The target is a bacterial tRNA/rRNA methyltransferase SpoU type domain-containing protein.

Target sequence: MRRVELLFDAIRSPYDIAHIIQIARSIDAIVYTSGKGALPFDLPKVRSKVRSWNMKSDFSEIHYDTFEEAVDDLHAKGKYLLGTSGDAKRDFFKVNLPESRDVVMVFGTEATGLTKYKQALLDGMVKLPMDERKVDFLTLPIVTSAVAYELYRQFNYLD

Starting binder sequence: GREELKRMIRQLEEAVDSLADIYGKLLNIDHALMDEEEAAGSANAGEIRRLREMRREVQAEMAVVRREALGVNEKIGAVLEELARQ

Predicted structure:
């Protein structure tokens, strides 16, 4: 079974982390984090929130001190790194994903998204289509769940 | 040059770190407001007003730093596009 892989740069919200744990556990995803200021997933606030949903709170992310180190290591392991940005030109639902490489979806912060120099390190950029006349953005857990479950569907449920 | 690009990237990284902290404060205030509004009663009105004032102040701070960060990010993007054409 092909696993969904997710990289979160500079994640600083315990509430976002708790929701990411929920998403990752539901589909057995691998989670990476990057940045010296990124919060560890094993925090009291995170454990409390996850437990309030009657779920076990133990979950282990793989952490890199910098985004550059994460990209270098994942590339060395042969992975295809695909970033998300609202201003990307390619539609996530129309992109052709490599069949022979593991795909890591890459997410930036809520405040700025992935910055231009970080985008330049990745193999590609996509956007999640939305009705921009009605909403300005989707929160990180919502974007994550939409992207992760579409990959999960493609990896495990396509004929 | 490349030294100016490195300085802009460092400036941007510092702003991104600050914004992540500011965003965390905003989420905490919103969570506290939801708790107070769920518990609802006239006894909570002062705390709700105080939290909304704090929220306004944090949002104003976020807007200033975010505007500056996005400006630097766009300049970096333009430099990277120019370098790619060379």
């Amino acid at each position: 079974m092909r696993r969904v892989e997710l990289l979160f740069d500079a994640i600083r919200s315990p509430y976002d982390i708790a929701h990411i744990i929920q998403i990752a556990r539901s589909i057995d995803a691998i989670v990476y984090t990057s940045g010296k200021g990124a919060l560890p997933f094993d925090l009291p606030k995170v454990r409390s929130k996850v437990r309030s949903w009657n779920m076990k709170s133990d979950f282990s992310e793989i952490h890199y001190d910098t985004f550059e180190e994460a990209v270098d290591d994942l590339h060395a392991k042969g992975k295809y790194l695909l970033g998300t940005s609202g201003d990307a030109k390619r539609d996530f639902f129309k992109v052709n994903l490599p069949e022979s490489r593991d795909v890591v979806m890459v997410f930036g912060t809520e405040a700025t998204g992935l910055t231009k120099y970080k985008q330049a390190l990745l193999d590609g950029m996509v956007k999640l289509p939305m009705d921009e006349r009605k909403v300005d953005f989707l929160t990180l857990p919502i974007v994550t769940s939409a992207v992760a479950y579409e990959l999960y569907r493609q990896f495990n449920y396509l004929d | 040059g490349r030294e100016e690009l490195k300085r802009m990237i460092r400036q941007l990284e510092e702003a991104v770190d600050s914004l992540a902290d500011i965003y965390g404060k905003l989420l905490n205030i919103d969570h506290a407001l939801m708790d107070e509004e769920e518990a609802a009663g006239s006894a909570n009105a002062g705390e709700i007003r105080r939290l909304r004032e704090m929220r306004r102040e944090v949002q104003a701070e976020m807007a200033v730093v975010r505007r500056e960060a996005l400006g630097v990010n766009e300049k970096i993007g333009a430099v990277l596009e120019e370098l790619a054409r060379q």

All structures and outcomes here are computed predictions, and none has been confirmed by experiment.

## Candidate 1: position 24

Does the Gly24Val variant retain less affinity for the target than the starting design?

Prediction: No, it is expected to hold more. Gly24, in the binder's first helix, has no side chain and makes no steady contact with the target. Valine rests against the target's Arg12 and Ser13, both in a loop. A compact hydrophobic group probably helps by filling empty space there, and replacing glycine may also steady the helix. Val24 is carried forward.

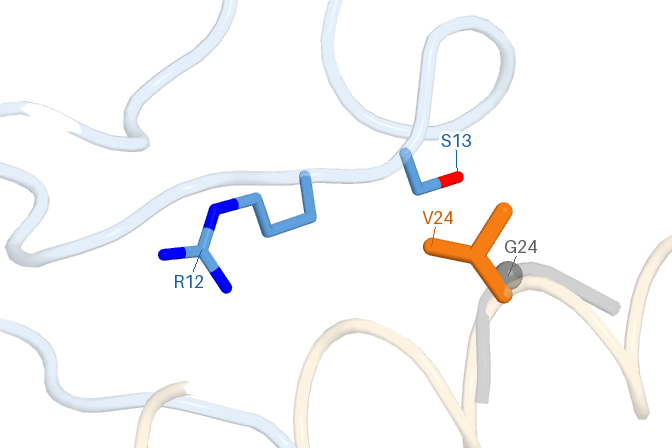
Gly24Val beside the target's Arg12 and Ser13, with the old side chain gray, the new one orange and target residues blue. In every panel, a dashed line is a polar contact in that particular model; the description keeps to bonds found in a majority of the models.

## Candidate 2: position 73

Suppose someone swaps in Asn73Asp. Would that be an upgrade for binding?

Prediction: No, more of a wash. Asn73, in the binder's second helix, lies against the target's Thr115 and Lys116 and hydrogen bonds to the backbone of that lysine. Aspartate has nearly the same shape and keeps these contacts, but its charge finds no salt bridge. Elsewhere, the binder's Asp17 loses a backbone hydrogen bond with the target's Arg12. The mutation is set aside.

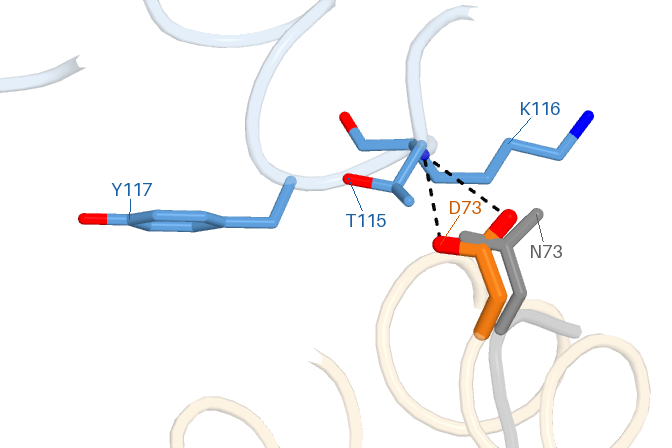
Asn73Asp with the target's Thr115, Lys116 and Tyr117.

## Candidate 3: position 20

Does Ala20Lys affect how the binder binds the target?

Prediction: It seems to: modelled binding weakens sharply. Ala20, in the first helix, sits against the target's Arg12. With lysine, the binder cannot be placed reliably, so there are no new contacts to read. A long, positive side chain plausibly crowds the arginine and repels its charge. Ala20 stays.

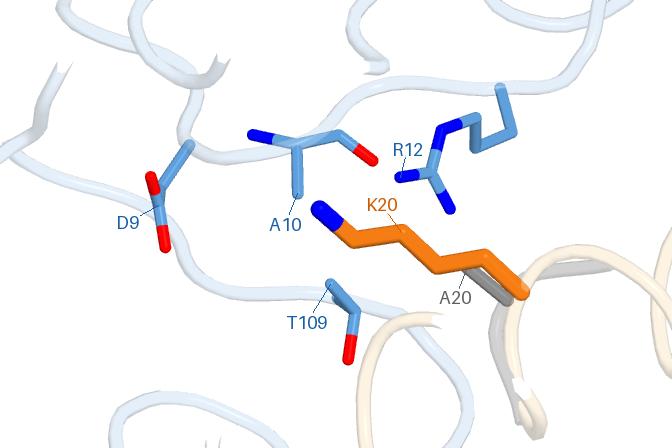
Ala20Lys, laid onto the earlier design's pose, with the target's Asp9, Ala10, Arg12 and Thr109.

## Candidate 4: position 80

Does the Leu80Phe variant retain less affinity than the best design so far?

Prediction: Yes, its predicted affinity is far lower. Leu80, late in the second helix, only grazes the target's Lys116, Tyr117 and Ala120. The phenylalanine variant has no trustworthy bound arrangement, which leaves the cause uncertain. A rigid aromatic ring may not fit where leucine does, so light contact need not mean spare room. Leu80 stays.

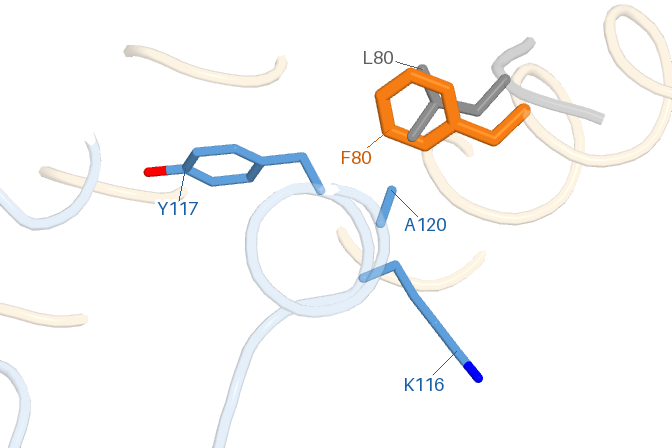
Leu80Phe with the target's Lys116, Tyr117 and Ala120.

## Candidate 5: positions 13, 20 and 21

Suppose Glu13Trp, Ala20Lys and Asp21Ser go in together. Would that be an upgrade?

Prediction: No, a large downgrade in modelled binding. All three lie in the first helix, where Glu13 forms a salt bridge with the target's Lys118, Ala20 touches the target's Arg12, and Asp21 forms a salt bridge with that arginine. How the variant would sit on the target is unresolved. Removing the acids could be costly, but Ala20Lys causes a large drop even alone, so the other mutations cannot be judged. None is kept.

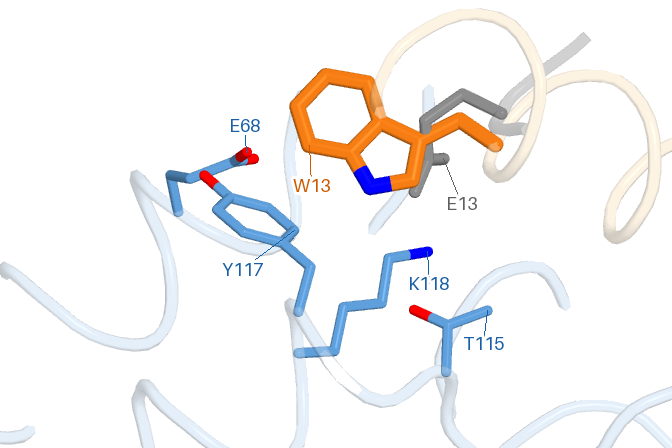
Glu13Trp, laid onto the earlier design's pose, with the target's Glu68, Thr115, Tyr117 and Lys118.

## Candidate 6: position 27

Does Leu27Glu make a difference to binding?

Prediction: It seems to: computed binding improves. Leu27, in the first helix, just brushes the target's Ser13. Glutamate hydrogen bonds to that serine and lies against the target's Tyr15. It also comes near the like charge of the target's Asp16, but the new contacts apparently outweigh any repulsion. Glu27 joins Val24 in the best design so far.

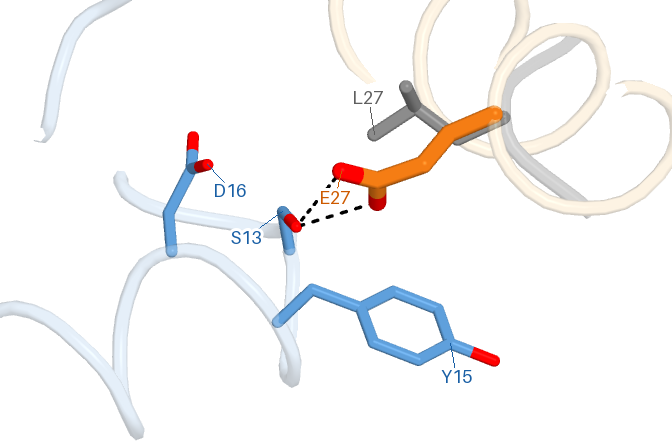
Leu27Glu with the target's Ser13, Tyr15 and Asp16.

## Candidate 7: position 73

With Glu27 in place, does the Asn73Asp variant retain less affinity than the best design so far?

Prediction: Yes, it is expected to retain less. Aspartate keeps asparagine's contacts with the target's Thr115 and Lys116 and adds a hydrogen bond to the backbone of the target's Tyr117, which the binder's Ile76 now touches too. These gains do not explain the decline. One possibility is that a charge is costly to shield from water without a positive partner. Asn73 stays.

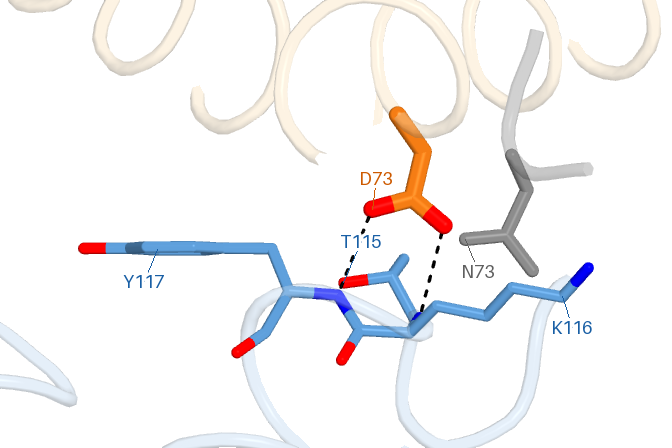
Asn73Asp with the target's Thr115, Lys116 and Tyr117.

## Candidate 8: position 20

Suppose someone swaps in Ala20Ser. Would binding be better for it?

Prediction: No, modelled binding is about level. Serine is only a hydroxyl larger than alanine and nestles against the target's Arg12 in the same way. The binder's Leu19 gains contact with the target's Thr112, while the binder's Asp17 and Val24 stop packing against the target's Arg12 and Ser13, respectively. The position seems to tolerate a small polar group, but the mutation is not adopted.

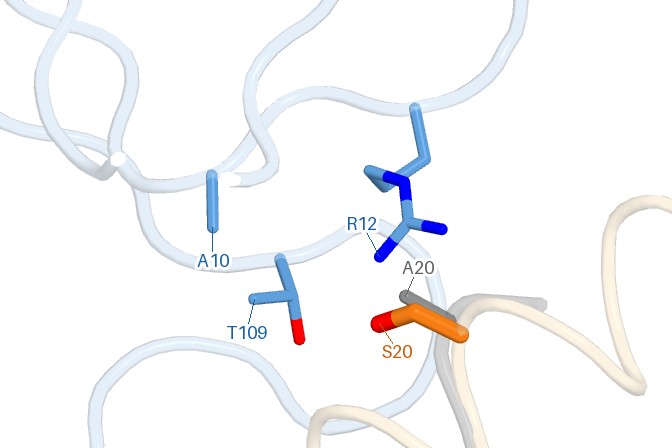
Ala20Ser with the target's Ala10, Arg12 and Thr109.

## Candidate 9: position 21

Does Asp21Glu affect how the binder holds the target?

Prediction: It doesn't appear to. Glutamate, one carbon longer, preserves the salt bridge that aspartate makes with the target's Arg12, although the binder's Asp17 no longer packs against that residue. The flexible arginine can probably meet an acid of either length. Asp21 stays.

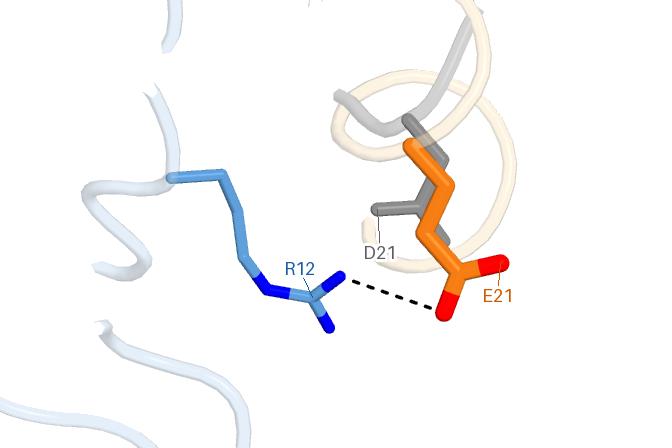
Asp21Glu with the target's Arg12.

## Candidate 10: positions 58 and 73

Does a variant with Val58Ala and Asn73Asp retain less affinity than the best design so far?

Prediction: Yes, its predicted affinity is lower. Position 58, in the second helix, has no steady target contact as valine or alanine. Asp73 again keeps the contacts with the target's Thr115 and Lys116 and reaches the backbone of Tyr117, without a salt bridge. The binder's Ile76 gains contact with the target's Tyr117, and the binder's Asp17 loses its packing with the target's Arg12. The result resembles Asn73Asp alone, so there is no clear effect to assign to Val58Ala. Neither is kept.

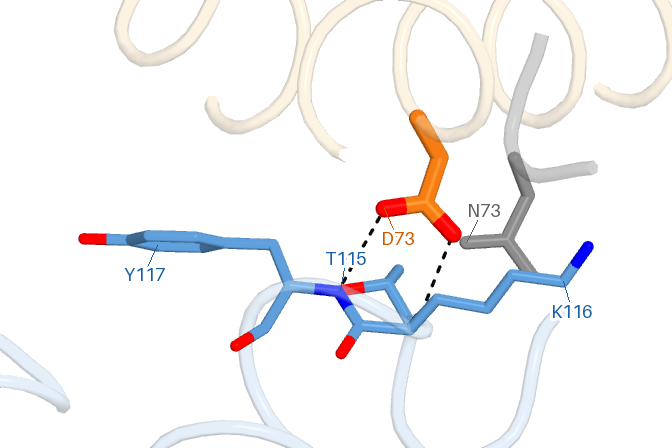
Asn73Asp with the target's Thr115, Lys116 and Tyr117.

## Candidate 11: positions 20, 73 and 74

Suppose Ala20Ser, Asn73Asp and Glu74Asp are combined. Would that be an upgrade?

Prediction: Yes, an upgrade in computed binding. Ser20 rests on the target's Arg12 as alanine does, while the binder's Asp17 and Val24 lose their packing with the target's Arg12 and Ser13, respectively. In the second helix, Asp73 keeps asparagine's contacts and now forms a salt bridge with the target's Lys116. Asp74 bridges to the same lysine, which Glu74 hardly reaches.

Pairing the charges may be what makes aspartate acceptable at position 73. However, Glu74Asp is untested alone and neither of the other mutations helps singly, so the credit belongs to the combination. All three are carried forward.

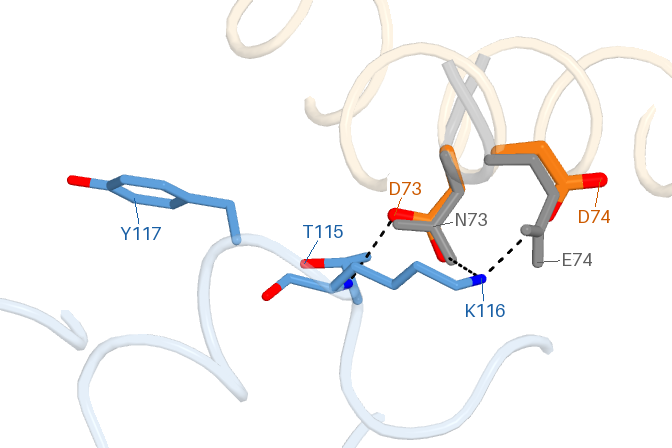
Asn73Asp and Glu74Asp with the target's Thr115, Lys116 and Tyr117.

## Candidate 12: position 36

Does Glu36Leu change how the binder binds?

Prediction: It doesn't appear to. Position 36 lies far along the first helix, and neither glutamate nor leucine makes steady contact with the target. Trading a charge for a hydrophobic group probably matters little this far from the interface. Glu36 stays.

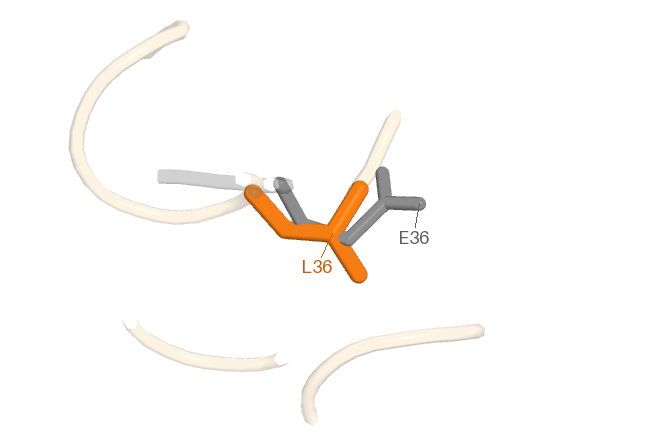
Glu36Leu, with no target residue close enough to be drawn.

## Candidate 13: position 20

Does the Ser20Ala variant retain less affinity than the best design so far?

Prediction: Yes, it is expected to retain far less. Both side chains touch the target's Arg12, so the local contacts do not explain the drop. On the other helix, however, the binder's Asp73 loses its salt bridge with the target's Lys116. Serine and alanine perform alike before Asp73 and Asp74 arrive, which suggests that serine matters in their company, perhaps by subtly adjusting how the binder sits. Ser20 stays.

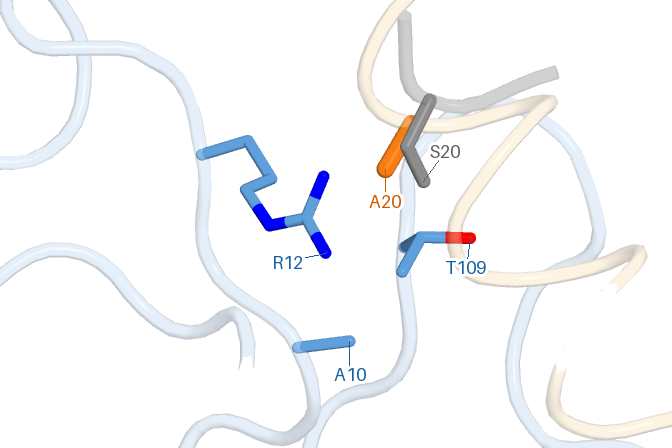
Ser20Ala with the target's Ala10, Arg12 and Thr109.

## Candidate 14: position 77

Suppose someone swaps in Gly77Val. Would that be an upgrade?

Prediction: No, a steep downgrade in modelled binding. Gly77, one helical turn beyond the binder's Asp73 and Asp74, scarcely touches the target's Lys116. Valine presses against that lysine, and Asp73 loses its salt bridge to it. Asp73 gains a hydrogen bond to the backbone of the target's Tyr117, and the binder's Ile76 gains contact with that tyrosine, but these evidently do not compensate. Glycine probably leaves the room the lysine needs to meet both acids. Gly77 stays.

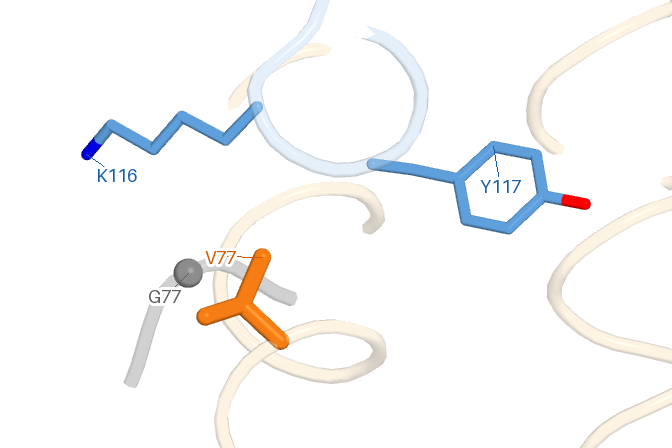
Gly77Val with the target's Lys116 and Tyr117.

## Candidate 15: position 27

Does Glu27Asp have any effect on binding?

Prediction: It seems to: computed binding weakens. Aspartate keeps the hydrogen bond to the target's Ser13 and the contact with its Tyr15. It also avoids close approach to the target's Asp16, which gains a hydrogen bond from the binder's Tyr23. These contacts offer no explanation for the loss, though glutamate's longer reach and greater preference for helices could both matter. Glu27 stays.

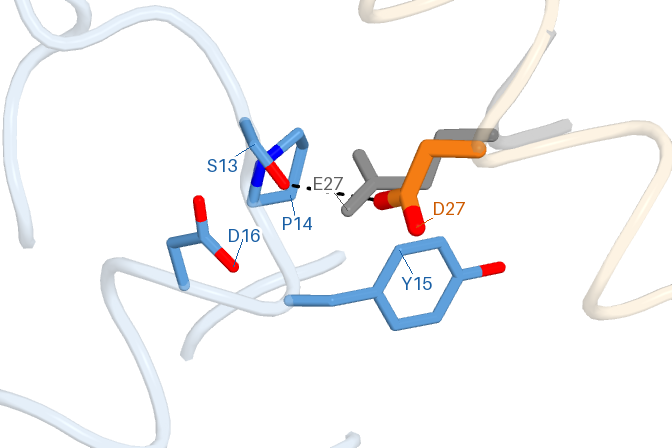
Glu27Asp with the target's Ser13, Pro14, Tyr15 and Asp16.

## Candidate 16: positions 12 and 19

Does a variant with Leu12Val and Leu19Ala retain less affinity than the best design so far?

Prediction: No, it is expected to hold more. Both mutations shrink side chains in the first helix. Val12 rests on the target's Thr115 as leucine does, and position 19 only skims the target's Ala111 and Thr112 before and after. No new contact accounts for the gain. Less bulk may let the helix settle against this target loop, but neither mutation is tested separately. Both are kept.

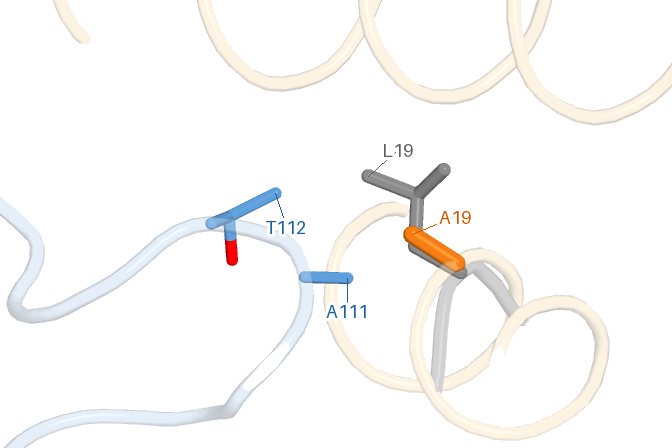
Leu19Ala with the target's Ala111 and Thr112.

## The resulting design

The best design overall is candidate 16, which carries Leu12Val, Leu19Ala, Ala20Ser, Gly24Val, Leu27Glu, Asn73Asp and Glu74Asp. It is predicted to bind far better than the starting design, and its interface is modelled with confidence.

Final binder sequence: GREELKRMIRQVEEAVDSASDIYVKLENIDHALMDEEEAAGSANAGEIRRLREMRREVQAEMAVVRREALGVDDKIGAVLEELARQ

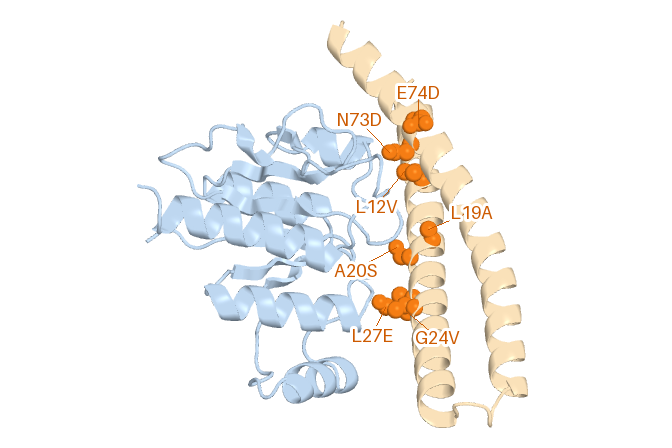
The whole final complex, with the target pale blue, the binder pale orange and the side chains that differ from the start as orange spheres.

## What does this target want from a binder?

Around the target's Arg12, the predictions favor acids and compact side chains. The binder's Asp17 and Asp21 form salt bridges with it, with glutamate also acceptable at 21, while Ser20 and Val24 lie against it. At binder position 27, glutamate is preferred to leucine or aspartate for meeting the target's Ser13 and Tyr15.

At the target's Lys116, they favor the binder's Asp73 and Asp74 together, accompanied by Ser20, with Gly77 leaving space and Leu80 alongside. Facing the target's Ala111, Thr112 and Thr115, the smaller binder pair of Val12 and Ala19 is preferred to leucines. The binder's Ile9, Val16, Tyr23, His31 and Arg66 also contact the target, but no alternatives to them are tested.

In the binder, the predictions argue against lysine at 20, valine at 77, phenylalanine at 80, Asp73 without its partners, and a return to Ala20 once both aspartates are present. They favor added bulk only at selected sites, and charges placed where they can find a partner.